Side-chain changes in a minibinder against a DUF4157 domain-containing protein

The target is a DUF4157 domain-containing protein from Candidatus Brocadiales.

Target sequence: MDILLKFKEKLPLVREWVDETVAQYQNEARTTSSYSLRNLSQYFLEETLSSAKIVEMDKVPVPPLSSIGISELVNFEKDPKEYDGITLLNTCFLRKVAAKRPELHFHELVHIVQWQILGVDTFLMVYGIGLLKFGYWKSPLEVMARKYTDLFQENEPVFNVETLVRSEVNELLALLKL

Starting binder sequence: MDEEEIEELRELIYRRFEEFFDGSGLSEEDIAIIVSEAREEAEELGLDDEELLEVILEAWDKFVMNR

All structures and binding outcomes described here are computational predictions, not experimental measurements.

The first mutant, L57W, is expected to reduce affinity relative to the starting design. L57, in the binder's third helix, rests against target F134 and L175. Tryptophan keeps both contacts and also reaches target I129, P140, L172 and L176. The wider contact brings no benefit, perhaps because the rigid ring fits this hydrophobic patch less comfortably than leucine does. L57 is retained.

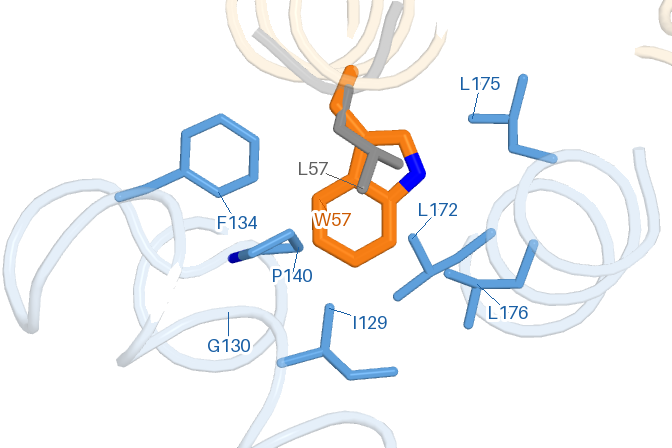
L57W with target I129, G130, F134, P140, L172, L175 and L176, showing the old side chain in gray, the new one in orange and target residues in blue. Dashes in these pictures mark polar contacts in a single prediction; a bond that most other predictions lack is treated as absent in the text.

M65L makes the binder more likely to bind, by the model. Near the end of the third helix, methionine and leucine both lie against target V143, and in the mutant binder D61 also meets target P140. Leucine is less flexible and suits a helix, so it may cover the same nonpolar spot at a smaller cost in ordering. This mutant becomes the best design so far.

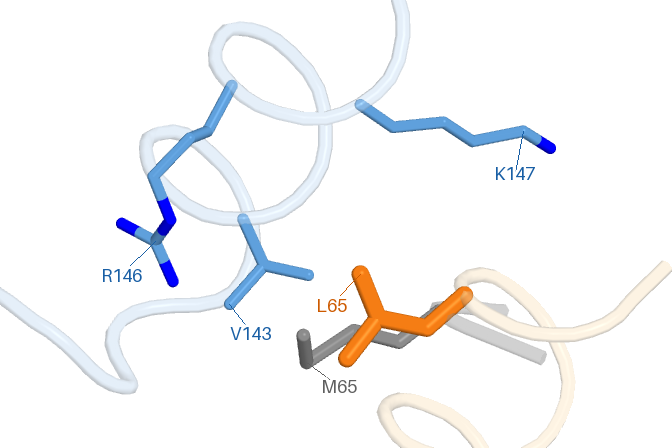
M65L beside target V143, R146 and K147.

Together, I31G and L53M are expected to reduce affinity sharply. I31, in the binder's second helix, sits against target E171, A174 and L175, whereas glycine only grazes L175. In the third helix, L53 just brushes target L175 and L176, while methionine settles against L176 and L178, and binder I56 moves onto L175. Losing the isoleucine side chain and placing glycine in a helix are plausible causes, but the two changes cannot be separated. Neither is kept.

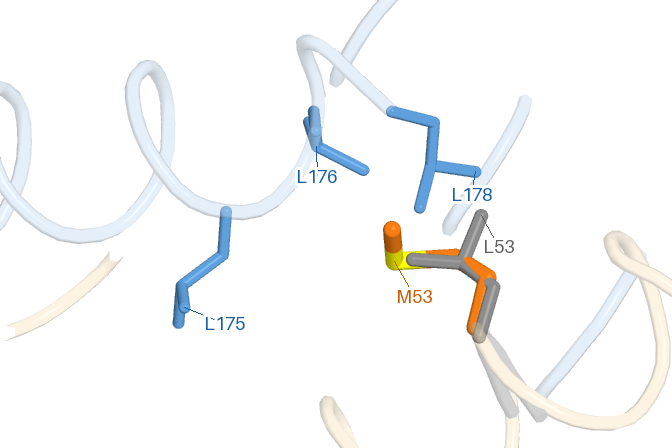
L53M near target L175, L176 and L178.

With R39L, the model finds binding much less likely. R39, in the second helix, has only a marginal contact with target L178. Leucine has no lasting contact with the target, although binder I56 gains one with L175. These small differences do not explain so large a loss, which may instead reflect a need for a charged or polar side chain here. R39 stays.

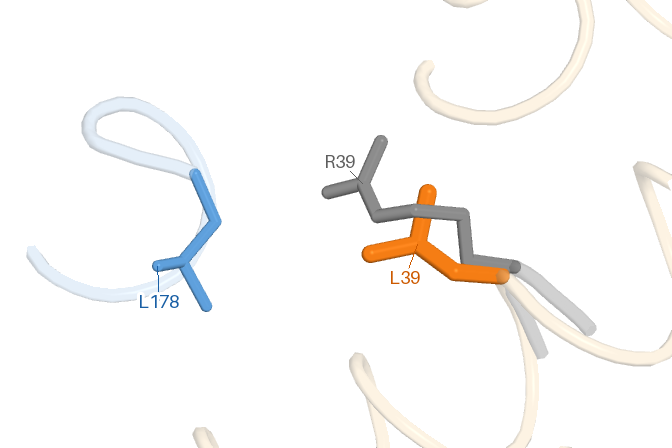
R39L near target L178.

E54Q leaves predicted affinity about the same. E54, in the third helix, lies along target K133 and forms a salt bridge with it. Glutamine gives up the charge pairing but hydrogen-bonds to the K133 backbone and touches both K133 and F134. The new interactions may offset the lost one, and the change is not adopted.

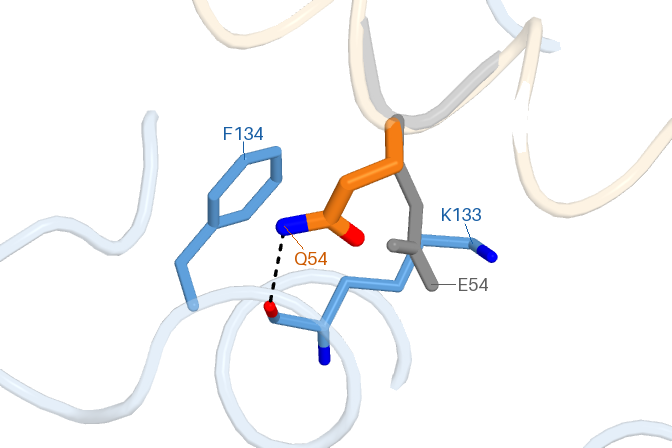
E54Q with target K133 and F134.

L26H is expected to reduce affinity substantially. L26, in the loop before the binder's second helix, leans on target E171 and hydrogen-bonds to it through the backbone. Histidine touches S167 as well as E171 and still hydrogen-bonds to E171, though the original backbone bond is no longer seen. Binder E54, I56 and D61 pick up contacts with target F134, L175 and V143, respectively. Since these additions do not rescue the mutant, a nonpolar side chain may be needed to seat the loop. L26 is retained.

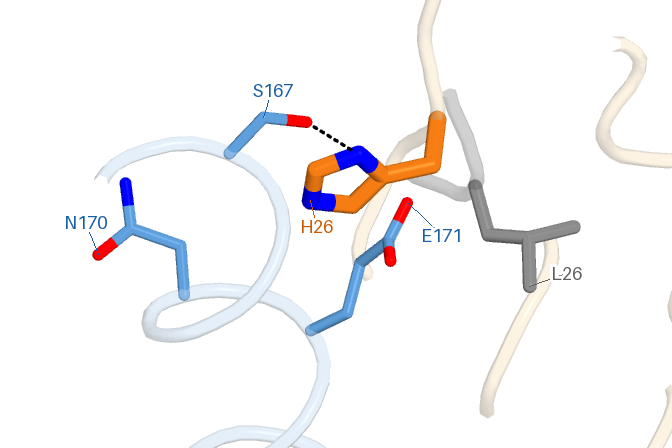
L26H with target S167, N170 and E171.

D61N is expected to enhance affinity. D61, in the third helix, rests against target P140. Asparagine preserves that contact and adds a hydrogen bond to the backbone of target K138. Its amide can donate a hydrogen to a backbone carbonyl, which a charged aspartate cannot, and a neutral group is probably easier to bury beside proline. The best design so far now carries M65L and D61N.

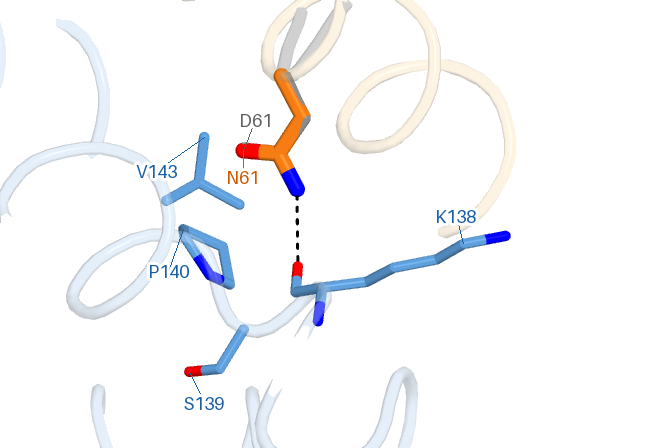
D61N with target K138, S139, P140 and V143.

The L26M mutant is about as likely to bind as the best design so far, by the model. Methionine reproduces both the side-chain contact and the backbone hydrogen bond with target E171, although binder I31 loses its own contact with that residue. The loop thus appears to accept another flexible, nonpolar side chain. With nothing gained, leucine stays.

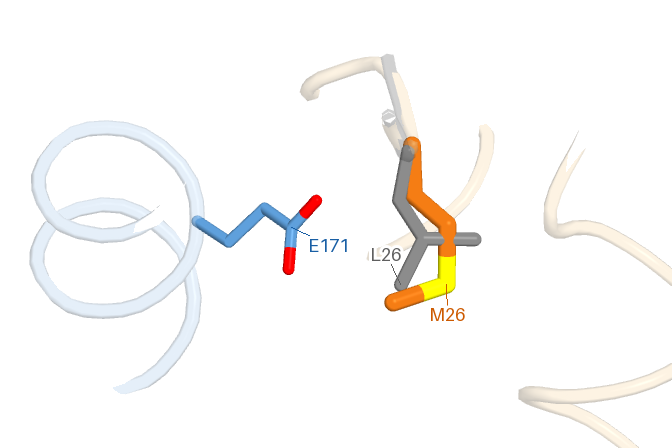
L26M beside target E171.

E50D has no appreciable effect on predicted affinity. E50, in the third helix, both lies against target K133 and forms a salt bridge with it, and the shorter aspartate keeps only the salt bridge. Elsewhere, binder E54 gains a contact with target F134, and binder R67 no longer lies against target E168. Either acid seems able to pair with the lysine. The best design so far is unchanged.

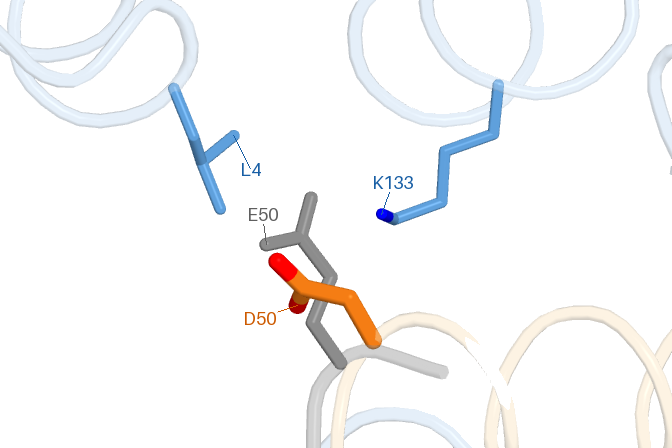
E50D with target L4 and K133.

R67N lowers the modelled likelihood of binding. R67, the binder's last residue, forms salt bridges with target E168 and E171 and rests against E168, while also sitting near the like charge of target K147. Asparagine loses both bridges and only skims K147, though binder V64 gains a contact with E168. Attraction to the two glutamates apparently outweighs any repulsion from the lysine, and R67 is kept.

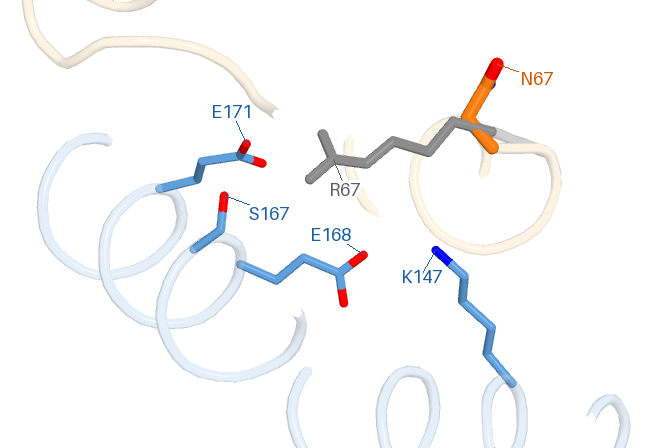
R67N with target K147, S167, E168 and E171.

For I56V, the expected affinity is essentially unchanged. Both side chains, in the third helix, make only glancing contact with target L175, so removing one carbon probably costs little at the interface. Binder R67 loses its close contact with target E168, without evident consequence. The change is not carried forward.

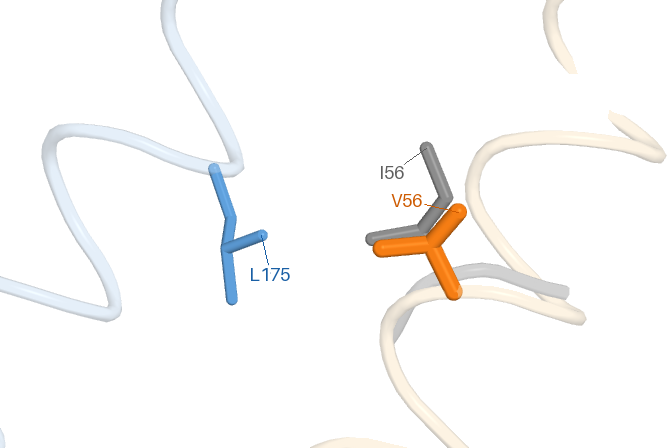
I56V near target L175.

The mutant combining I31H and L65E is far less likely to bind, by the model. Histidine meets the same target residues as I31, namely E171, A174 and L175, and glutamate lies against target V143 as L65 does. Binder L57, W60 and N61 also gain contacts with target L176, M144 and V143, respectively. The contacts alone do not account for the loss. Both changes put polar groups against nonpolar surface, where shedding water is costly, and either or both could be responsible. Neither is adopted.

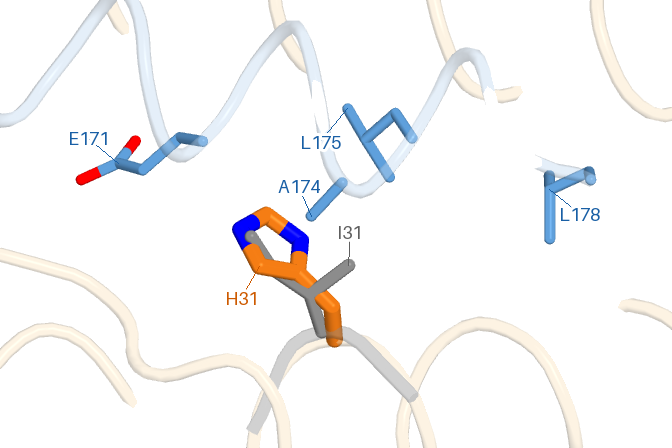
I31H with target E171, A174, L175 and L178.

R67H is expected to reduce affinity. Like asparagine, histidine loses the salt bridges to target E168 and E171 and is left with a faint contact with K147. Binder N61 and V64 gain contacts with target V143 and E168, respectively, but these do not make up the difference. Both replacements are shorter than arginine and largely uncharged, which suggests that this position needs reach and a positive charge. R67 remains.

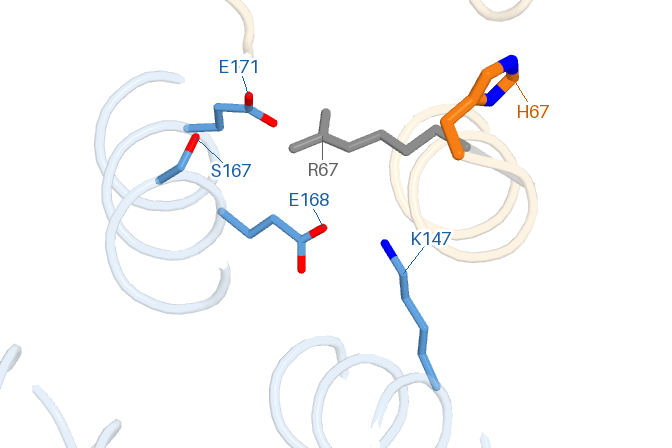
R67H with target K147, S167, E168 and E171.

R39K makes little difference to predicted affinity. In the best design so far, R39 hydrogen-bonds to the backbone of target L178. Lysine only brushes that residue, and binder E50 loses its close contact with target K133. Because lysine is tolerated and leucine is not, positive charge or polarity seems to matter more than this particular hydrogen bond. Arginine is retained.

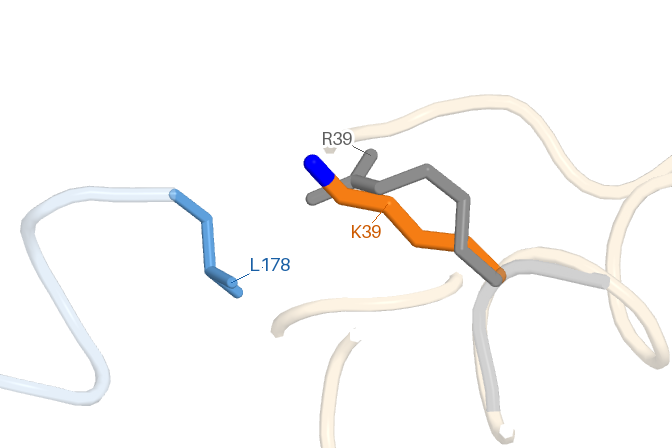
R39K near target L178.

L26D makes binding much less likely, by the model. Aspartate loses the leucine's contact and backbone hydrogen bond with target E171 and has no stable partner on the target. The binder also shifts position: its S24 loses a backbone hydrogen bond to target S167, and its I31 leaves E171 and L175. Binder F17 instead meets target E171 and L172, and binder F20 meets E171. Repulsion between the aspartate and E171 may contribute, and the histidine and methionine results also fit a preference for a nonpolar residue. L26 stays.

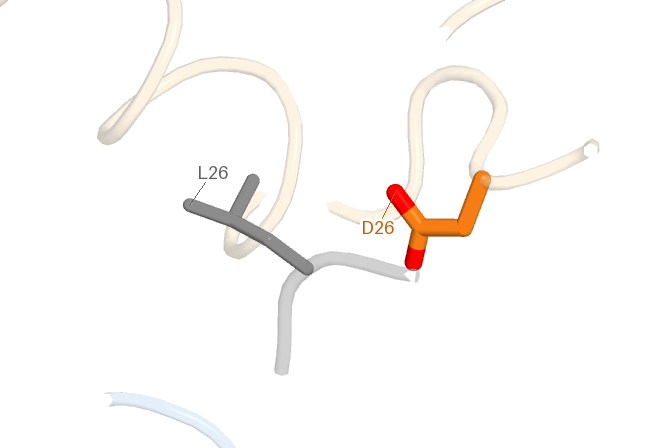
L26D, with the old binder laid onto the new pose and no target residue close enough to be drawn.

E50D and E54D together are expected to enhance affinity. Both glutamates lie against target K133 and form salt bridges with it, and both aspartates keep the bridges without the accompanying close contact. Binder L53 now rests against K133, while binder L57 gains target L176 and binder N61 gains target V143. The shorter acids may let the third helix sit more snugly. E50D alone is neutral on the same background, so the gain appears to require E54D, whether by itself or in combination. Both changes are kept.

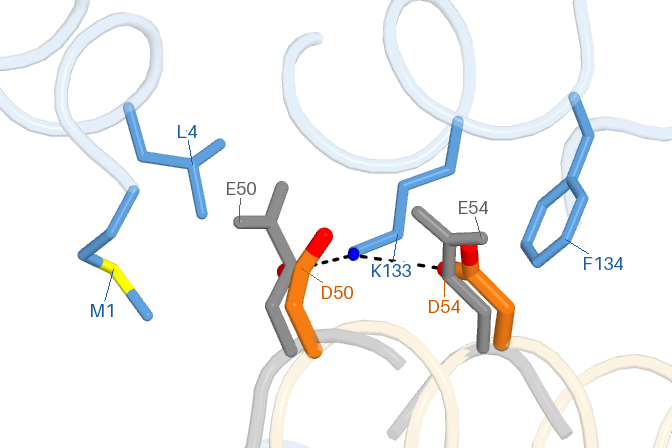
E50D and E54D with target M1, L4, K133 and F134.

The best design overall carries E50D, E54D, D61N and M65L. It has a confidently predicted interface and is far more likely to bind than the starting design, by the model.

Final binder sequence: MDEEEIEELRELIYRRFEEFFDGSGLSEEDIAIIVSEAREEAEELGLDDDELLDVILEAWNKFVLNR

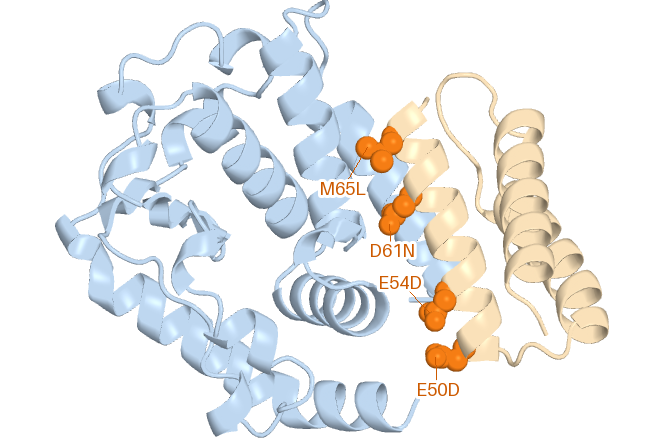
The whole final complex, with the target in pale blue, the binder in pale orange and the side chains that differ from the start as orange spheres.

The predictions favor a binder that covers the target's nonpolar surface with moderately sized hydrophobic side chains. Binder I31 lies against target A174 and L175, L57 against F134, L175 and L176, and L65 against V143. Binder W60, which is never varied, spans target E168, E171, L172 and L175 and hydrogen-bonds to E171. In the loop, binder position 26 does best with leucine or methionine, whose backbone bonds to target E171 alongside the bond from binder S24 to target S167.

Around this core, the model favors asparagine at binder position 61 to reach the backbone of target K138, paired aspartates at 50 and 54 facing target K133, arginine at 67 to bridge target E168 and E171, and arginine or lysine at 39. It disfavors tryptophan at 57, histidine or aspartate at 26, leucine at 39, and asparagine or histidine at 67. Glycine or histidine at 31, methionine at 53 and glutamate at 65 also warrant caution, although each appears only in a double mutant. Additional contacts do not reliably improve the prediction, and matching side-chain size and polarity to the local surface appears to matter more.